Mutating a nanobody against a STAS/SEC14 domain-containing protein

The target is a STAS/SEC14 domain-containing protein from Bacteroidota: MKTVFEEDYLICHFDEESKVLHHIWKDKAKGDNFRKGLLKVYDTYIALKKDHPGLHWLADTRKLSVLPLADQQWLDDTWNELLFVQAGVKTHAVIIGDDAFAKYAMEKFKNTMNKRYASQQIKLETFVDEREAYDWFKKLNREG

The starting nanobody, numbered sequentially rather than by an antibody scheme, is: EVQLVESGGGLVQAGGSLRLSCVASGIDSDDAFIAWYRQPPGNERDWVATIILISEDLADSVKGRFTVSRDNAKNTLYLQMNSLEPEDTATYYCWDLLDPIWGQGTLVTVSS

In silico complex, binder last:
């Protein structure tokens, strides 16, 4: 695993063995930093996917605070299309907090995204720890 | 405040070339996340290309014919369009991915 870039609000790693682009939110992720951070990870994904077909997307959101409504709208109106249609991310995992609200919200998000982007045949899963996410990606790598 | 103004559209014959410009004000070099879209007459907007910090990506329909570039000294982004086809006729927009707001665009008409 190598660090591709680091900011005060976000660190991004590439694990070549597991084929995972892994970003981790920090507690300073607010305002312009959220959208900019995602677009920097997107930039890195586009650069890496040329040599790494089947590259997996891993987001660690455990330190990401509740987003303002405008950023939630930007995710729905702009980001999800960039990610799942234009970049063509097929396999996406999110590490969430181990609490009832996070689990409920992420289960609804997961189901909504898998239905909305069914024609892209995406696989979006949520986990409460990093090892479970990497085990899932290792299974996907053996199957494909 | 970021403002993007498209220019360079016009009438061109099939097989010709045209270079569109997107002049930006208020762009931070770390924040230059721009996409080109086009809207053919009577149709929805289609993605054409994205140019960001270290990478660029193009729609399959324009790969090999269109390229994107930037000139930071002029605060300008370019869409170079070669081997134009009548199907490329559209209003072209540059769009700030950080804060998406549509402008007037620039019209490209490709005659047969």
């Amino acid at each position: 695993m190598k660090t591709v870039f680091e900011e005060d609000y976000l660190i991004c790693h590439f694990d070549e063995e597991s084929k995972v682009l892994h970003h981790i939110w920090k507690d300073k992720a607010k305002g312009d930093n959220f959208r900019k951070g995602l677009l920097k990870v997107y930039d890195t994904y586009i650069a890496l996917k040329k040599d790494h077909p089947g590259l997996h997307w891993l987001a660690d959101t455990r330190k990401l605070s509740v987003l303002p409504l405008a950023d939630q709208q930007w995710l729905d109106d702009t980001w999800n299309e960039l990610l799942f249609v234009q970049a063509g991310v097929k396999t996406h995992a999110v590490i969430i907090g181990d609490d009832a609200f996070a689990k409920y919200a992420m289960e609804k998000f997961k189901n909504t995204m898998n239905k909305r982007y069914a024609s892209q045949q995406i696989k979006l899963e949520t986990f409460v720890d990093e090892r479970e996410a990497y085990d899932w990606f290792k299974k996907l790598n053996r199957e494909g | 405040e970021v403002q993007l103004v498209e220019s360079g559209g016009g009438l061109v014959q099939a097989g010709g070339s045209l270079r569109l410009s997107c002049v930006a004000s208020g762009i931070d070099s770390d924040d230059a996340f721009i996409a080109w879209y086009r809207q053919p007459p009577g149709n929805e907007r289609d993605w054409v290309a994205t140019i960001i910090l270290i990478s660029e990506d193009l729609a399959d329909s324009v790969k090999g014919r269109f390229t994107v570039s930037r000139d930071n000294a002029k605060n300008t982004l370019y869409l170079q369009m070669n081997s134009l086809e009548p199907e490329d006729t559209a209003t072209y927009y540059c769009w700030d991915l950080l804060d998406p707001i549509w402008g007037q665009g620039t019209l490209v008409t490709v005659s047969s």

Nothing here is measured at the bench; every structure and every effect on binding is a computed prediction.

Q: Is the binder's S55K mutant a predicted gain, a loss, or neutral for binding?

A: A large loss. In CDR2, S55 hydrogen bonds with both the side chain and backbone of target D43 and rests against target I46. Lysine keeps only the bond from its own backbone and brings its positive charge near target K50. Binder framework residues Y37 and W47 also lose their hydrogen bonds to target Q86. The starting design remains the parent sequence.

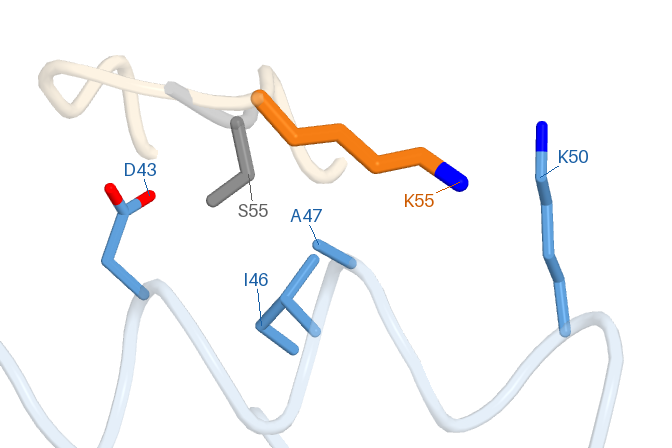
S55K beside target D43, I46, A47 and K50, with the old side chain gray, the new one orange and target residues blue. These views use one predicted model apiece and draw its polar contacts as dashes; a bond that most other predictions lack is treated as absent in the text.

Q: Is the computed effect of L98I on affinity positive, negative, or null?

A: Positive. Either side chain at this CDR3 position lies against target R35, K36 and L39, and the backbone hydrogen bond to R35 persists. Isoleucine branches closer to the backbone and may suit the loop here, but the contacts do not explain the gain. L98I joins the parent sequence.

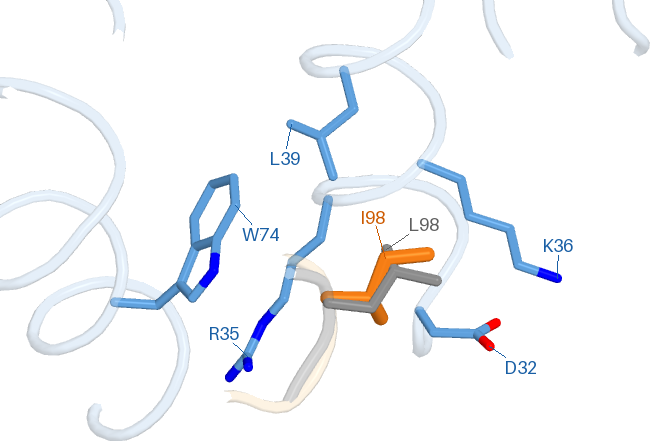
L98I with target D32, R35, K36, L39 and W74.

Q: True or false: with I98 in place, S55K strengthens predicted binding.

A: False; modelled binding gets much weaker. All of the serine's hydrogen bonds to target D43 disappear, leaving the lysine leaning on target A47. The framework's bonds to target Q86 break again. This time there is no close approach to target K50, so charge repulsion is unlikely to be the whole explanation.

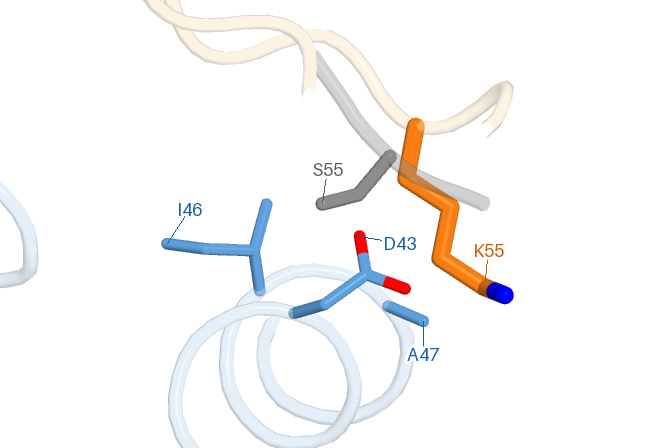
S55K with target D43, I46 and A47.

Q: May I ask whether L53P is bad news for predicted binding?

A: No, it's good news. The CDR2 leucine lies against target K40, whereas proline only grazes target D43. Since direct contact shrinks, the benefit may come from proline restricting the loop's shape just ahead of binder I54 and S55, which both hydrogen bond to D43. L53P is carried forward.

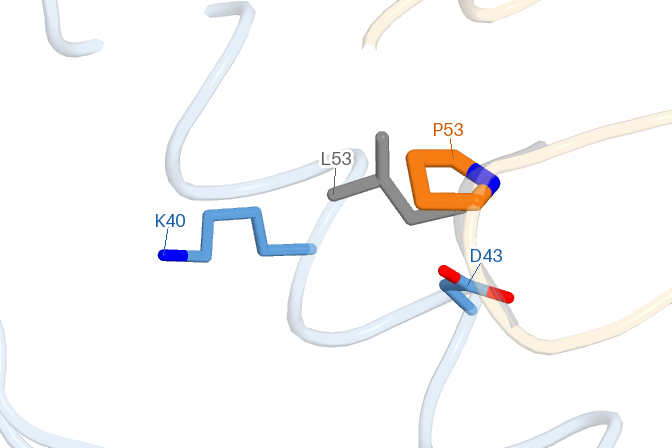
L53P with target K40 and D43.

Q: Would D99T make the binder better?

A: Probably not; predicted binding looks about the same. Aspartate and threonine at this CDR3 position both just brush target R35, which suggests that the negative charge contributes little despite the nearby arginine. The parent sequence keeps D99.

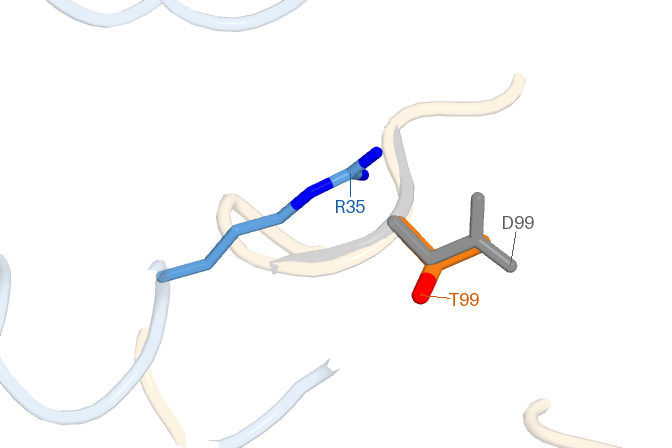
D99T beside target R35.

Q: Would you kindly say whether S55K is a gain or a loss now that the loop contains P53?

A: Seemingly a large loss in modelled binding. Lysine preserves the contacts with target I46 and A47, and its backbone still bonds to target D43, but the serine's other hydrogen bonds to D43 are gone. Binder Y37 also lets go of target Q86, and binder I54 of A47. Nonpolar contact apparently cannot replace what the hydroxyl provides.

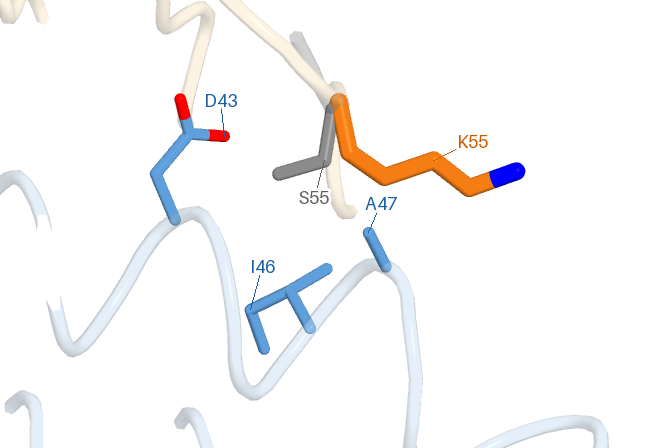
S55K among target D43, I46 and A47.

Q: How should D31E be labelled for predicted binding: gain, loss, or neutral?

A: Neutral. D31 in CDR1 forms a salt bridge with target K36. The longer glutamate finds no lasting partner, and binder F33 loses its contact with K36 too. That salt bridge therefore seems dispensable, though the parent sequence retains D31.

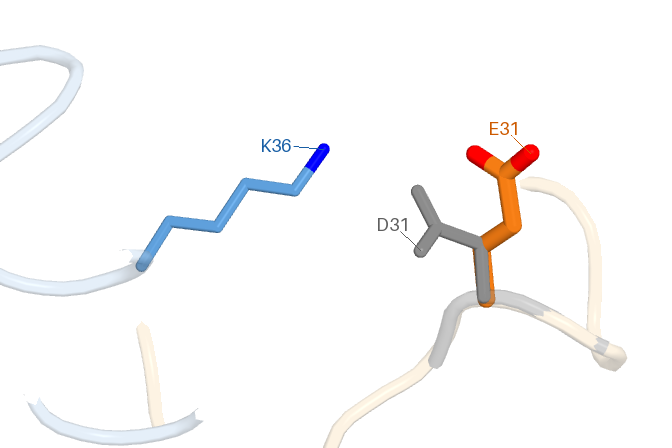
D31E beside target K36.

Q: Is the expected effect of S55R on affinity positive, negative, or null?

A: Strongly negative. Arginine touches target A47 but gives up the serine's hydrogen bonds to target D43 and its contact with I46. Binder Y37 and W47 lose their bonds to target Q86, and binder F33 parts from target K36. An arginine near an aspartate might promise a salt bridge, yet none forms in the model.

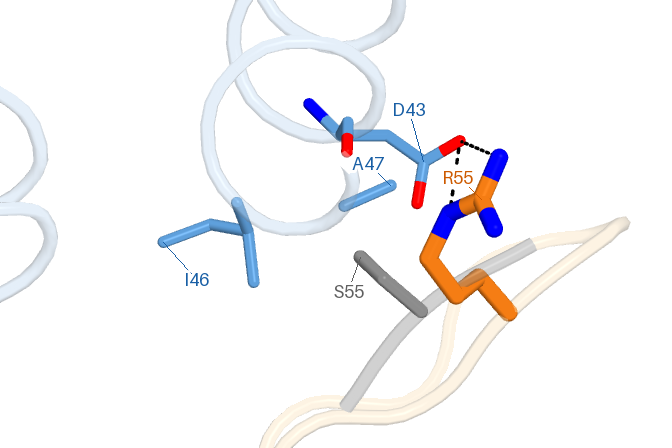
S55R with target D43, I46 and A47.

Q: True or false: I52L strengthens modelled binding to the target.

A: True, predicted binding improves. This CDR2 residue sits against target Y42 and D43 both before and after the mutation. Moving the branch point may let a side chain of the same size settle more comfortably, although the contacts show no difference. L52 enters the parent sequence alongside P53 and I98.

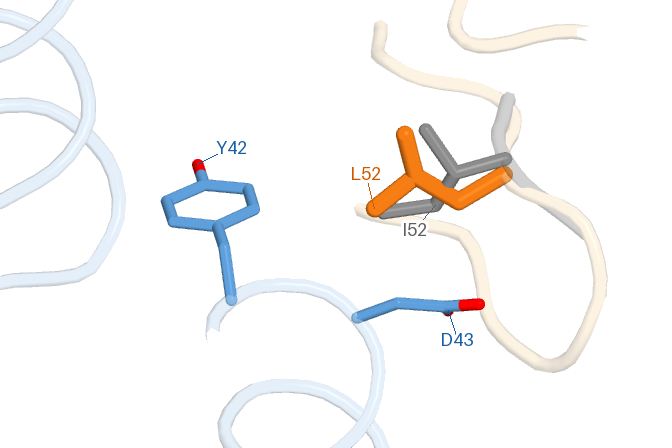
I52L with target Y42 and D43.

Q: If you don't mind my asking, is the reversal I98L bad news for binding?

A: No, it is predicted to be neither good nor bad. Leucine keeps the backbone bond to target R35 and the contacts with target K36 and L39. It adds contact with R35, while binder P100 meets target T78, to no net benefit. Isoleucine's earlier advantage may depend on the rest of the sequence. I98 stays.

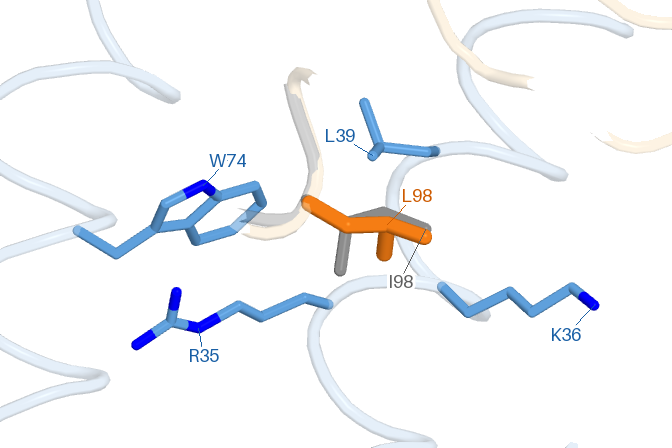
I98L with target R35, K36, L39 and W74.

Q: Would L97I improve the binder?

A: Probably not; computed binding looks unchanged. Like leucine, isoleucine at this CDR3 position nestles against target L39 and L82 and hydrogen bonds through its backbone to target W74. Binder W95 gains a contact with target T78. The hydrophobic patch seems to accept either isomer, and the parent sequence keeps L97.

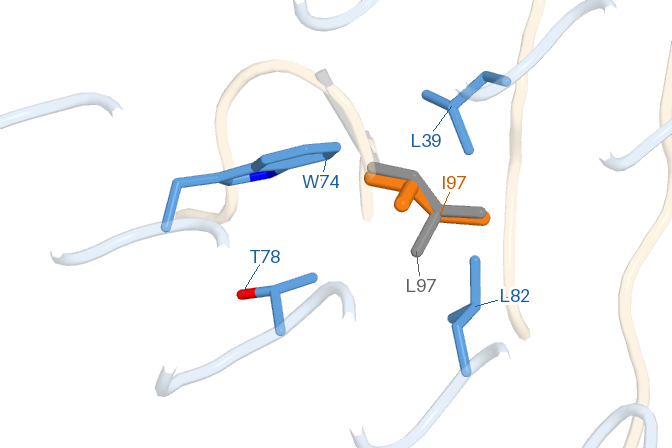
L97I with target L39, W74, T78 and L82.

Q: In your view, is the L52N mutant a gain or a loss for binding?

A: Seemingly neither; the prediction is a wash. Asparagine meets target Y42 and D43 as leucine does, and binder T50 now reaches Y42. Asparagine is polar but branches at the same point as leucine, so shape may matter more here than hydrophobicity. L52 is retained.

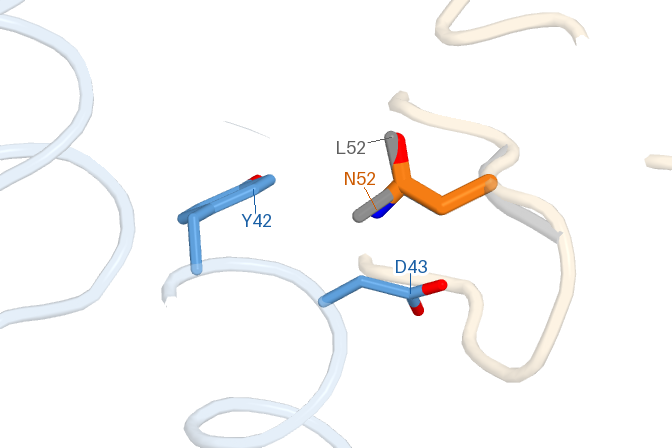
L52N with target Y42 and D43.

Q: Does L52Y count as a gain, a loss, or neutral for predicted binding?

A: A large loss. Tyrosine keeps the leucine's contacts with target Y42 and D43 and extends to target L39, so missing contacts are not the explanation. The ring may be too bulky for a spot that accommodates isoleucine, leucine and asparagine, especially as binder F33, L97 and I98 already gather around L39.

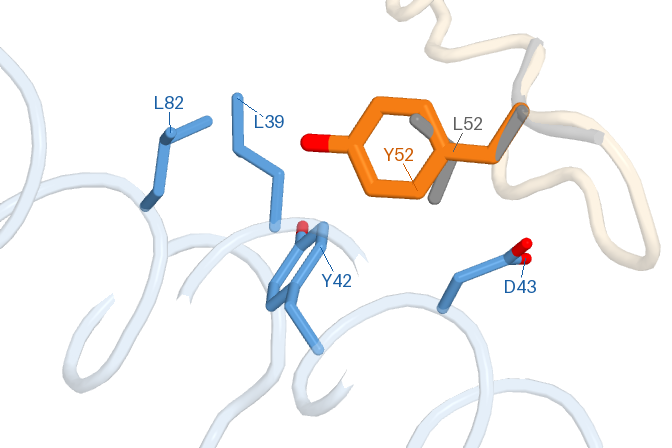
L52Y with target L39, Y42, D43 and L82.

Q: Is the modelled effect of L97N on affinity positive, negative, or null?

A: Negative. Asparagine still adjoins target L39 and L82 and keeps the backbone bond to target W74. Elsewhere, binder D31 replaces F33 in lying against target K36, and binder L52 reaches target I46. The likely cost is placing a polar amide against two leucines, whose side chains cannot replace its hydrogen bonds to water.

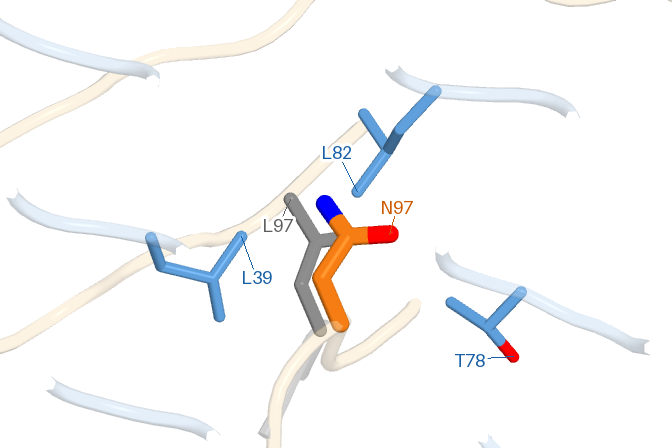
L97N with target L39, T78 and L82.

Q: True or false: S55R strengthens predicted binding in the parent sequence carrying L52.

A: False; it is computed to be far weaker. Arginine holds on to target I46 and A47, but of the hydrogen bonds to target D43, only the one from the binder's backbone survives. Its charge also comes near target K50, and binder I54 loses touch with A47.

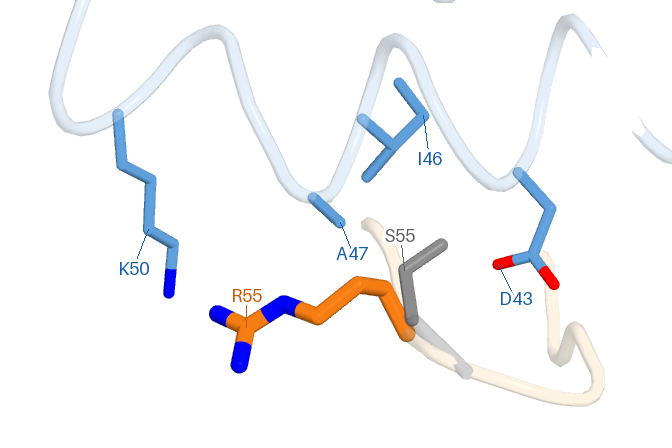
S55R with target D43, I46, A47 and K50.

Q: Might I ask whether S55H is bad news for expected binding?

A: Yes, very bad news. Histidine preserves some hydrogen bonding to target D43, but loses the bond to that residue's backbone and the contact with target I46. Binder I54 again parts from target A47. Every lysine and arginine mutant lacks that same bond, and histidine is mostly uncharged, so the shared problem is probably size and hydrogen bond geometry.

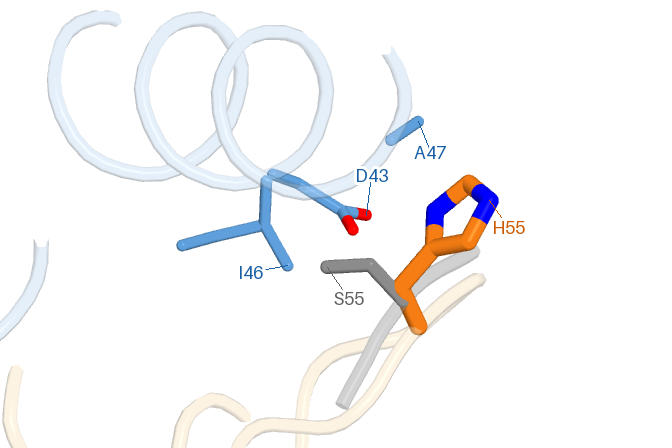
S55H with target D43, I46 and A47.

Q: Would L97F make a better binder?

A: Probably not; predicted binding looks far worse. Phenylalanine keeps the leucine's contacts with target L39 and L82 and the backbone bond to target W74. Binder W95 gains contact with target T78, as it does in the harmless L97I mutant. The contacts leave the drop unexplained, but a rigid aromatic ring may be too large for this patch.

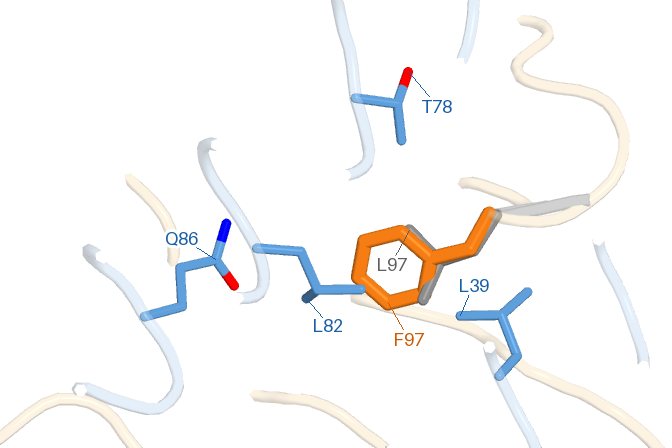
L97F with target L39, T78, L82 and Q86.

The best design carries I52L, L53P and L98I. It is predicted to bind far better than the starting nanobody, with a confidently modelled interface. Its sequence is: EVQLVESGGGLVQAGGSLRLSCVASGIDSDDAFIAWYRQPPGNERDWVATILPISEDLADSVKGRFTVSRDNAKNTLYLQMNSLEPEDTATYYCWDLIDPIWGQGTLVTVSS

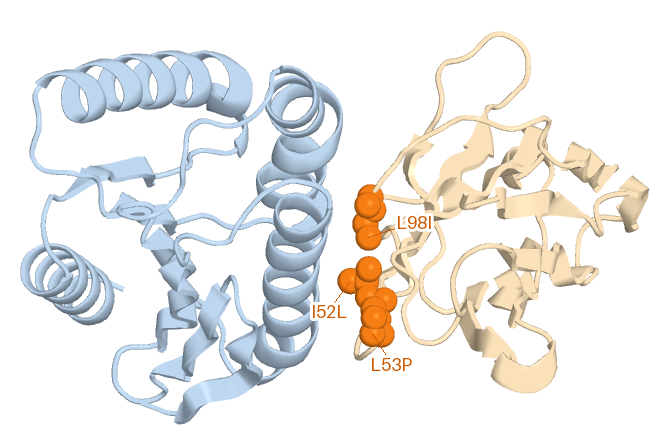
The final complex, with the target pale blue, the binder pale orange and the side chains that differ from the start shown as orange spheres.

Against this helical face of the target, the predictions most consistently favor serine at binder position 55, where a small hydroxyl side chain suits target D43. In the same loop they favor proline at 53 and a medium-sized residue at 52 against target Y42, with leucine and asparagine doing about equally well. In CDR3 they favor leucine or isoleucine at 97, against target L39 and L82, and at 98, against target K36 and L39, where isoleucine leads only in the starting background.

The modelled interface also includes binder F33 against target K36, L39 and K40, binder Y37 and W47 bonding to target Q86, and binder D57 pairing with target K49, though no mutant tests these positions. D31E and D99T make little predicted difference. The predictions argue against lysine, arginine or histidine at 55, aromatic bulk at 52 or 97, and a polar amide at 97.